Student: The target is the bacteriocin immunity protein from Companilactobacillus: MNRTDYEQVFEVVDDMYNSLSKNPDSDPDVLKVLITAATYLNNKKSSPQIIASKTVNGIMLANASNKTKLDQDNWNRLKQLLEFAKNGGPMNPTDFRAQF

The starting nanobody, numbered sequentially along its chain, is: QVQLVESGGGLVQAGGSLRLSCAASGSTSNIMMMGWYRQAPGKQRELVAAINIVSFADYADSVKGRFTISRGNAKNTVYLQMNSLSVEDTAVYYCAAFSATQDPSGYYYFTPVYWGQGTQVTVSS

Predicted complex (target, then binder):
Amino acid sequence: MNRTDYEQVFEVVDDMYNSLSKNPDSDPDVLKVLITAATYLNNKKSSPQIIASKTVNGIMLANASNKTKLDQDNWNRLKQLLEFAKNGGPMNPTDFRAQF
Amino acid sequence: QVQLVESGGGLVQAGGSLRLSCAASGSTSNIMMMGWYRQAPGKQRELVAAINIVSFADYADSVKGRFTISRGNAKNTVYLQMNSLSVEDTAVYYCAAFSATQDPSGYYYFTPVYWGQGTQVTVSS
Repeated sequence: MNRTDYEQVFEVVDDMYNSLSKNPDSDPDVLKVLITAATYLNNKKSSPQIIASKTVNGIMLANASNKTKLDQDNWNRLKQLLEFAKNGGPMNPTDFRAQF
Repeated sequence: QVQLVESGGGLVQAGGSLRLSCAASGSTSNIMMMGWYRQAPGKQRELVAAINIVSFADYADSVKGRFTISRGNAKNTVYLQMNSLSVEDTAVYYCAAFSATQDPSGYYYFTPVYWGQGTQVTVSS
């Protein structure tokens, strides 16, 4: 399968959005982060690695501020985004140190 | 347990710069994000900047373009470079470390689990 990095990240973002939008108790700020990510991926506003990393930060900060939670499936999707940001394409300028 | 130690606060004239440091020690392997919050007198504590384990940074709108959060090249340190300071930046600045916690039902949540004691930043006009 020769999906682009944009398509791979978009699939995870879309799956997360579809999962969370079905639940009326979902954090609306997390949904906004996901919509923004999908828009940036479609418009190629920045690299897929940068969009993935920004999306992870946005979700984590929204959850911390609003004291909301993720189920196991969406936690796994968040980890997929983070792994993509760590190990993505050859032109990623991100520091890949595993820990602080 | 994680300890966070801030330094670098002080008094500075408007338009000036300060650099805050936060060193984390202890069991830091579960920290996924570190950040800076600030609290001005009579106001709620607010997020200023955060940086994740792949060095991607996010900022409050009020500080974008003026503040830069970064990770040290040596373990477990984050910095906040504050440029073009104004009196509205006067606050106690707190370093925070975020960890993921799983509740008994298996849901995951993030919270600033560890906090520094704070360092005062005062901007004079």

Tutor: All structures and binding outcomes here come from computed models of the complex, not from measurements.

Student: The first step is Ser29Gln in the binder's CDR1, where serine grazes target Gln99. Does binding survive intact?

Tutor: Yes, it is predicted intact. Glutamine also only grazes Gln99, so its length seems to add nothing. The starting design remains the reference, our best so far.

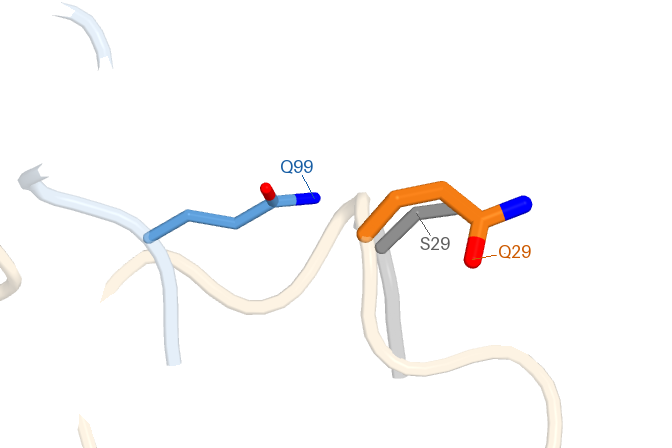
Ser29Gln beside target Gln99, with the old side chain gray, the new one orange and the target blue. Only one of the repeated predictions is pictured each time, with dashes for its possible hydrogen bonds; the discussion ignores those that don't recur across predictions.

Student: In CDR2, Asp58 lies against target Leu61. Is Asp58Thr predicted to be the better binder?

Tutor: No, predicted comparable. Threonine keeps that contact and hydrogen-bonds to target Asn57, but an extra bond need not bring a net gain.

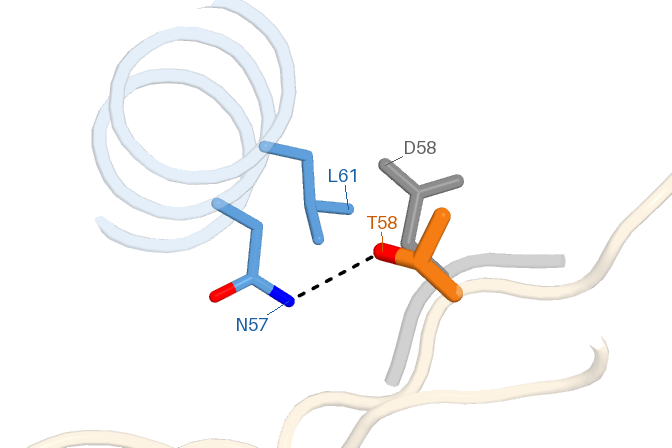
Asp58Thr with target Asn57 and Leu61.

Student: Binder Ala50 touches target Leu61, Ile51 touches target Phe100, and Phe56 meets target Ser53, Lys54 and Asn57. Is binding gained or reduced with Ala50Tyr, Ile51Asp and Phe56Lys together?

Tutor: Reduced, in the prediction. The binder shifts: Tyr50 still reaches Leu61, but Asp51, Ile31 and Met34 lose target Phe100, and Lys56 makes only glancing contacts. Charging two hydrophobic positions is a plausible cause, though no substitution is isolated.

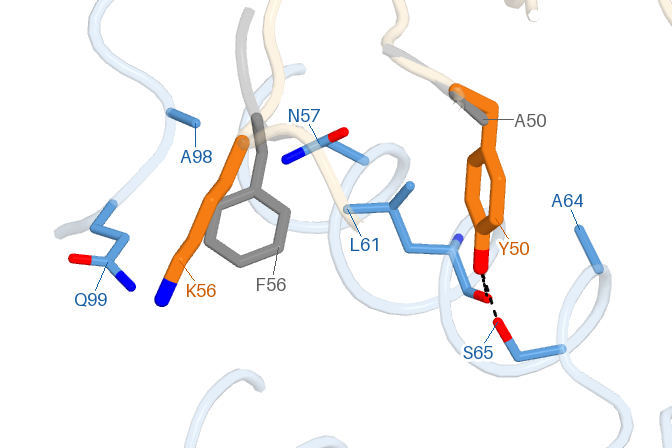
Phe56Lys and Ala50Tyr near target Asn57, Leu61 and Ala98, with the old binder overlaid on the new pose.

Student: Binder Ala57 just brushes target Asn57. What is the verdict on Ala57Pro: tighter, looser or the same?

Tutor: Tighter, as modelled, and it becomes the reference. Proline makes the same faint contact, so contacts don't explain the gain. Its ring may steady the backbone.

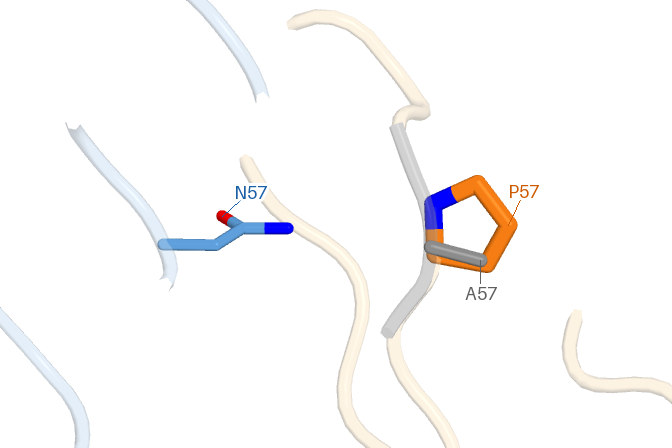
Ala57Pro beside target Asn57.

Student: Binder Val54 touches target Ala85 and Lys86, Asp58 touches target Leu61, and Phe98 touches target Leu61 and Ala64. Does binding survive Val54Ile, Asp58Thr and Phe98Ile?

Tutor: Yes, and it is predicted to improve, so all three carry forward. Ile54 adds target Leu82 and Phe96, Thr58 bonds to target Asn57, and Ile98 only skims target Met60 and Leu61. Fuller hydrophobic packing at 54 may help, but the credit belongs to the set.

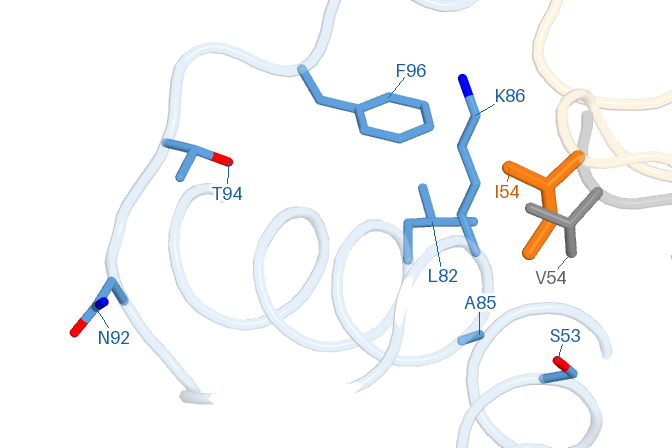
Val54Ile among target Leu82, Ala85, Lys86 and Phe96.

Student: Binder Ile54 now fills that patch, Pro57 brushes target Asn57, and Pro112 in CDR3 has no lasting contact. Do Ile54Val, Pro57Gly and Pro112Leu make a better binder?

Tutor: No, predicted comparable, and the reference stands. Val54 keeps only target Lys86, Gly57 still brushes Asn57, and Leu112 finds no steady partner. Losses and gains could be cancelling.

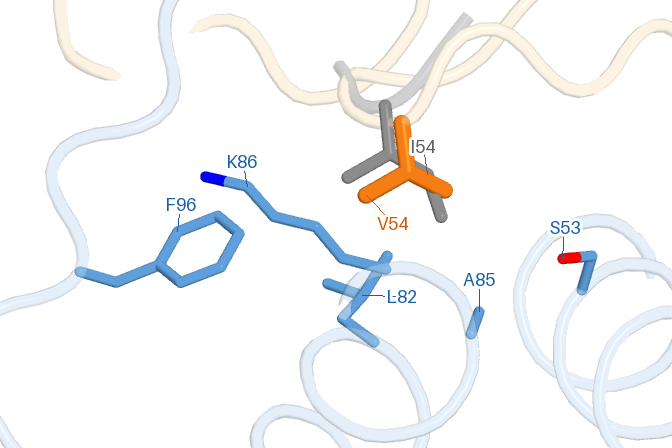
Ile54Val with target Leu82, Ala85, Lys86 and Phe96.

Student: In CDR1, Met33 rests on target Asn57, Met60 and Leu61. In CDR3, Tyr108 meets target Leu70, Gln72 and Trp75, while binder Pro57 grazes target Asn57. Is binding gained or reduced with Met33Gly, Pro57Leu and Tyr108His?

Tutor: Greatly reduced, by prediction. The binder has no reliable placement, so new contacts can't be read. Removing methionine's side chain could leave a cavity, but any of the three may contribute.

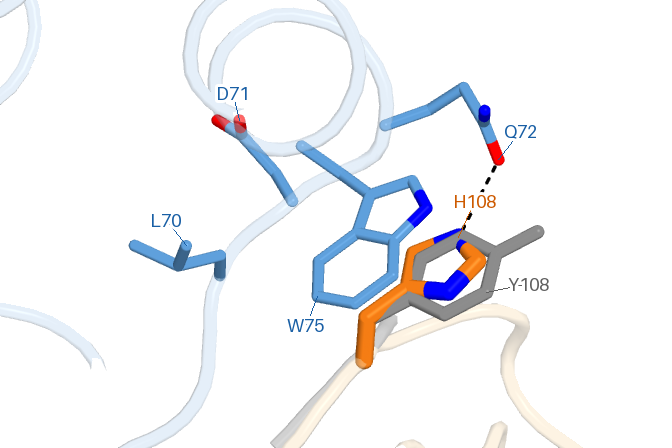
Tyr108His with target Leu70, Asp71, Gln72 and Trp75.

Student: Binder Phe56 lies along target Ile50, Ser53 and Lys54, its backbone bonded to target Asn57. Is Phe56Trp tighter, looser or the same?

Tutor: Looser, in the model. Tryptophan keeps all those contacts, so they don't account for it. The larger ring may sit less comfortably against this helix.

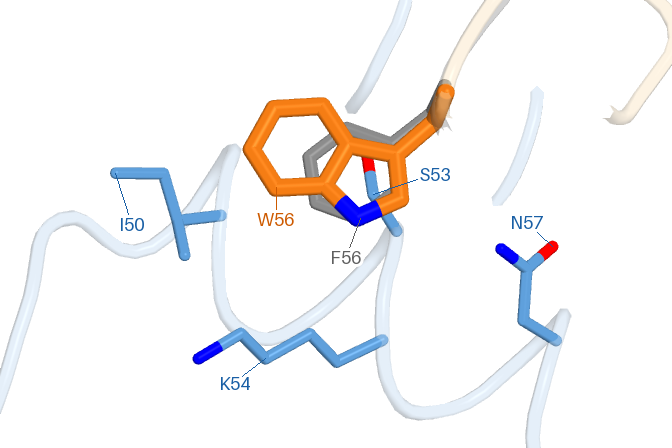
Phe56Trp against target Ile50, Ser53, Lys54 and Asn57.

Student: Binder Ser29 has no stable contact in this reference. Does binding survive Ser29Ala?

Tutor: Yes, it is predicted intact. Alanine makes none either. Together with the glutamine result, that suggests a tolerant position at the rim.

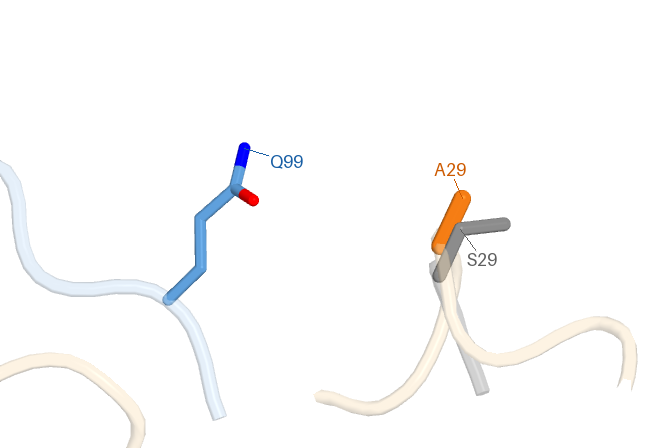
Ser29Ala near target Gln99.

Student: Binder Tyr108 hydrogen-bonds to target Gln72, leans on it and Trp75, and pairs backbones with target Leu70. Is Tyr108Ile the better binder?

Tutor: No, predicted comparable. Isoleucine loses Gln72 but keeps Trp75 and the backbone bond, which are probably what matter here.

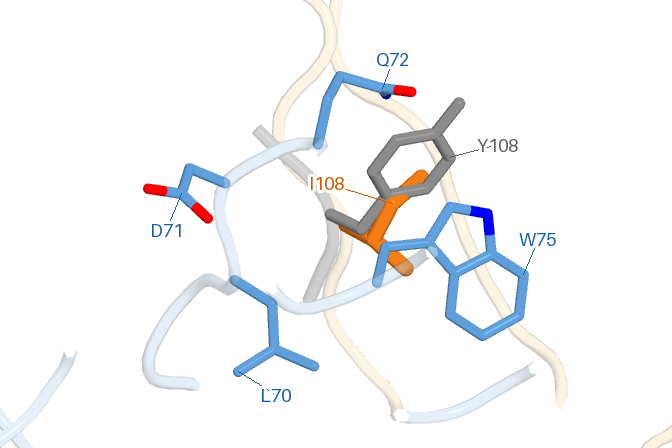
Tyr108Ile with target Leu70, Asp71, Gln72 and Trp75.

Student: Binder Pro112 still has no steady partner. Is binding gained or reduced with Pro112Leu alone?

Tutor: Gained, the prediction says, and this becomes the reference. Leucine reaches target Ala64, plausibly extending the hydrophobic interface. That contact is absent when it accompanies Ile54Val and Pro57Gly, which may mask its benefit.

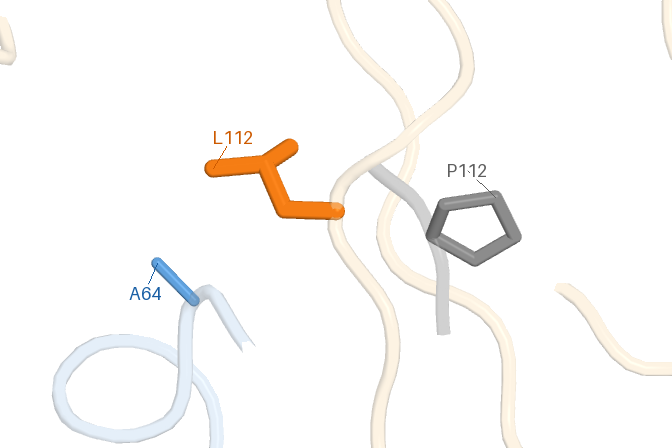
Pro112Leu beside target Ala64.

Student: Its neighbour Val113 has no regular contact with the target. What is the verdict on Val113Asp?

Tutor: The same predicted binding. Aspartate also stays clear of the target, so its charge can probably remain in water.

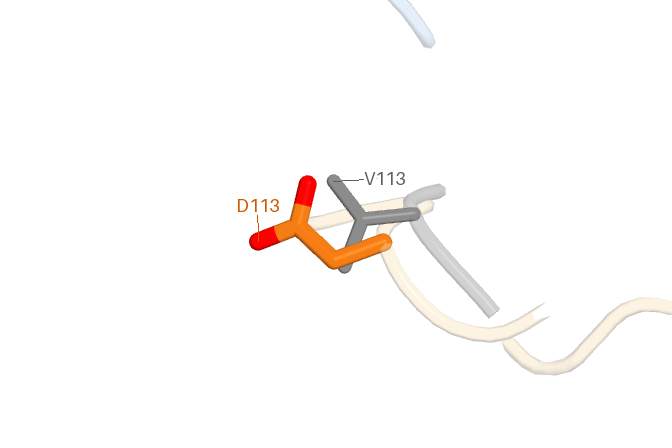
Val113Asp, with no target residue close enough to draw.

Student: Thr111, also in CDR3, lacks a steady contact too. Does binding survive Thr111Ser?

Tutor: Yes, intact as modelled. Serine forms a hydrogen bond to target Asn66, perhaps merely replacing bonds to water. The reference is unchanged.

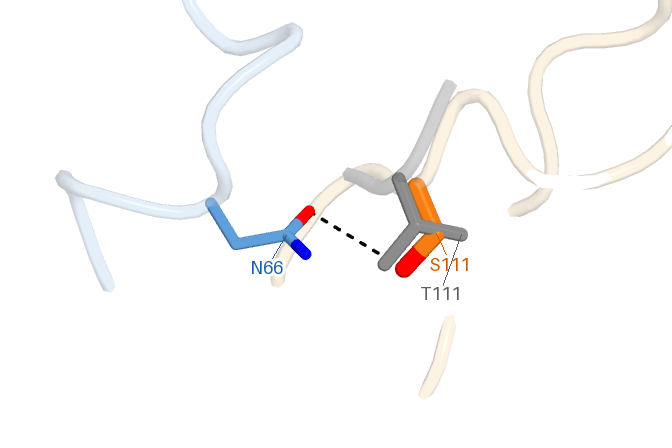
Thr111Ser beside target Asn66.

Student: In CDR2, Ile53 nestles against target Phe96 and Phe100. Is Ile53His the better binder?

Tutor: No, predicted worse. Histidine touches target Leu82 and Phe100 but loses Phe96, and binder Arg71 loses its bond to the backbone of target Gln99. A polar ring likely suits this aromatic patch less well.

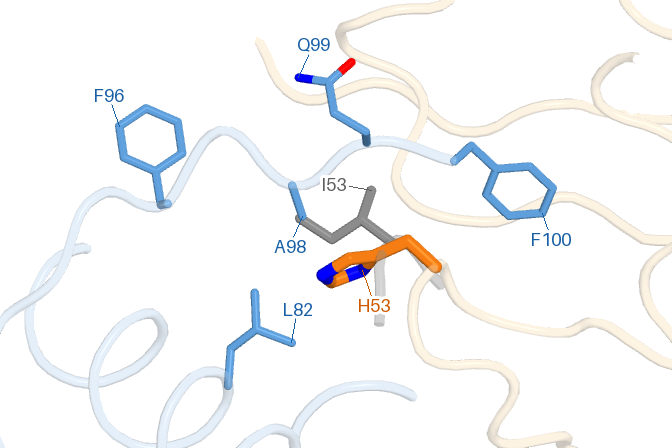
Ile53His among target Leu82, Phe96, Gln99 and Phe100.

Student: Binder Ala100, in CDR3, touches target Trp75. Is binding gained or reduced with Ala100Phe?

Tutor: Neither; it is predicted unchanged. The ring meets the same tryptophan and finds no other partner, so alanine appears sufficient.

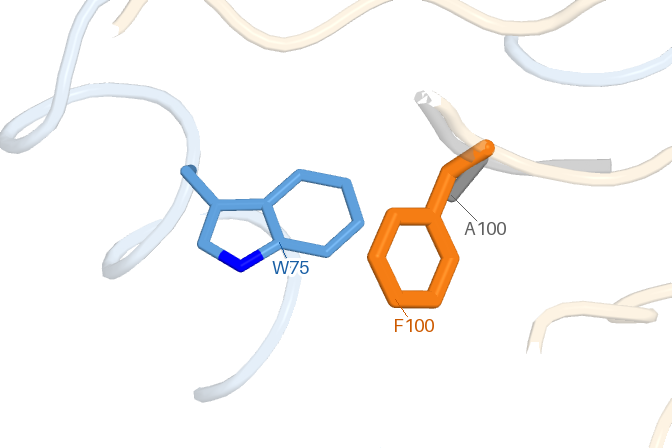
Binder Ala100Phe beside target Trp75.

Student: In CDR1, Met32 sits against target Met60. Is Met32Ile tighter, looser or the same?

Tutor: Looser, by prediction. Isoleucine still touches Met60, so the contacts offer no clear explanation. Branching next to the backbone may fit poorly here.

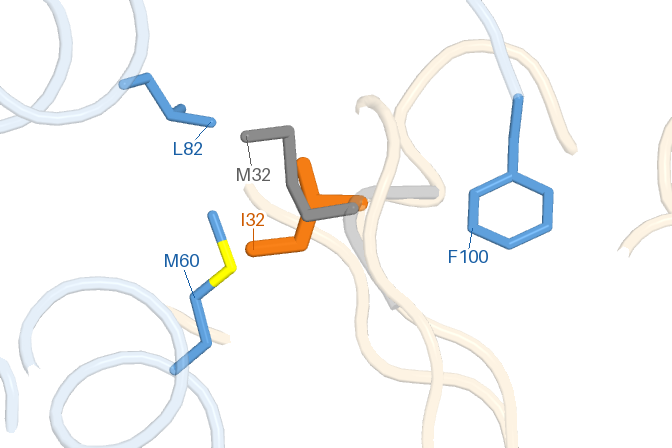
Met32Ile with target Met60, Leu82 and Phe100.

Student: Ile51, in CDR2, presses on target Phe100. Does binding survive Ile51Pro?

Tutor: No, it is predicted to weaken sharply. Proline only grazes target Asn57, and binder Ile31 and Met34 also lose target Phe100, as in the step containing Ile51Asp. Proline lacks a backbone NH and may distort the strand supporting that pocket.

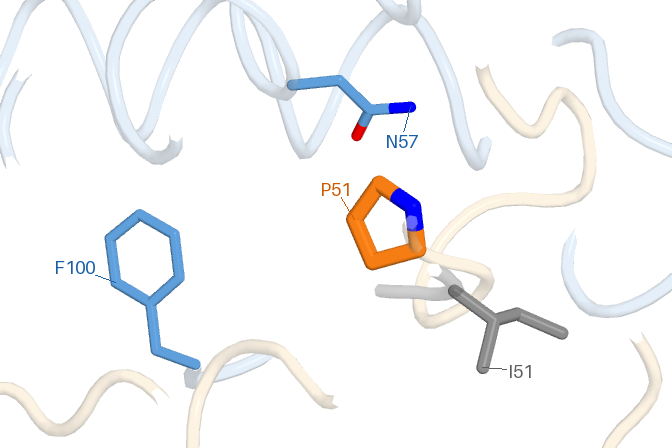
Ile51Pro with target Asn57 and Phe100.

Student: Back at binder Met32, which touches target Met60, is Met32Trp the better binder?

Tutor: No, predicted comparable. Tryptophan keeps Met60 and adds target Trp75, Leu82 and Phe96 without a net benefit. There seems to be room for bulk, which suggests isoleucine's difficulty is its shape.

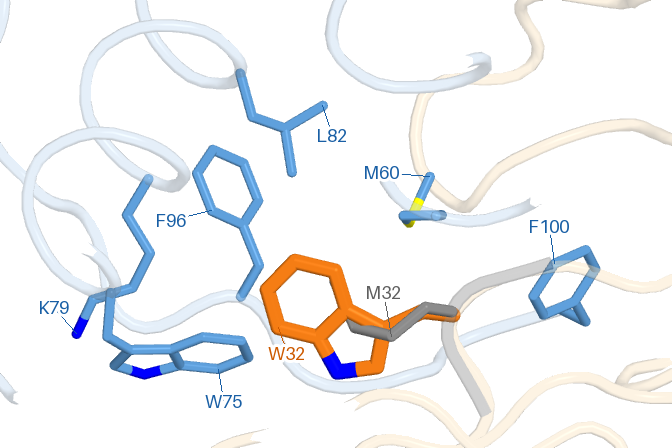
Met32Trp among target Met60, Trp75, Leu82 and Phe96.

Student: Which design ranks best overall?

Tutor: The one carrying Val54Ile, Ala57Pro, Asp58Thr, Phe98Ile and Pro112Leu. It is predicted to bind far better than the start, with a confidently modelled interface. Its sequence is: QVQLVESGGGLVQAGGSLRLSCAASGSTSNIMMMGWYRQAPGKQRELVAAINIISFPTYADSVKGRFTISRGNAKNTVYLQMNSLSVEDTAVYYCAAISATQDPSGYYYFTLVYWGQGTQVTVSS

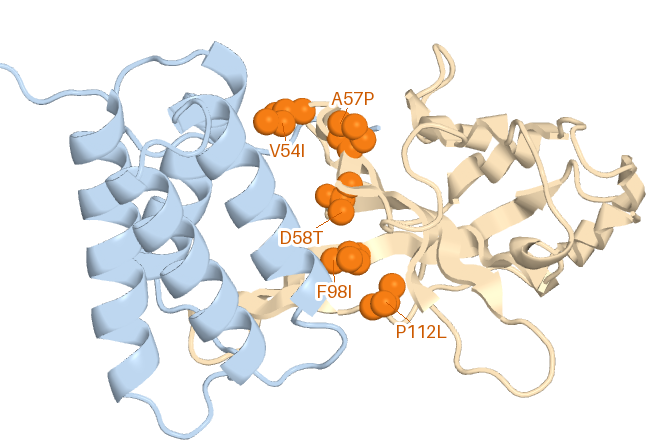
The whole final complex, target pale blue and binder pale orange, with side chains that differ from the start as orange spheres.

Student: What does this target want from a binder?

Tutor: The predictions favor well-fitted hydrophobic side chains. Binder Ile31, Met34, Ile51 and Ile53 surround target Phe100, and Ile54 covers target Leu82, Ala85, Lys86 and Phe96. Binder Met32, Met33 and Phe110 gather on target Met60, Phe56 lies along target Ser53 and Lys54, and Leu112 reaches target Ala64. Proline is favored at binder position 57, despite scant contact.

Polar links complete the interface: binder Asn52, Thr58 and the Phe56 backbone bond to target Asn57, Arg71 to target Gln99, Asp103 to target Lys69, and the Tyr108 backbone to target Leu70.

Binder positions 29, 100, 108, 111 and 113 tolerate the single substitutions tried. The predictions disfavor proline at 51, histidine at 53, isoleucine at 32 and tryptophan at 56, along with the combinations that put charges at 51 and 56 or remove the Met33 side chain.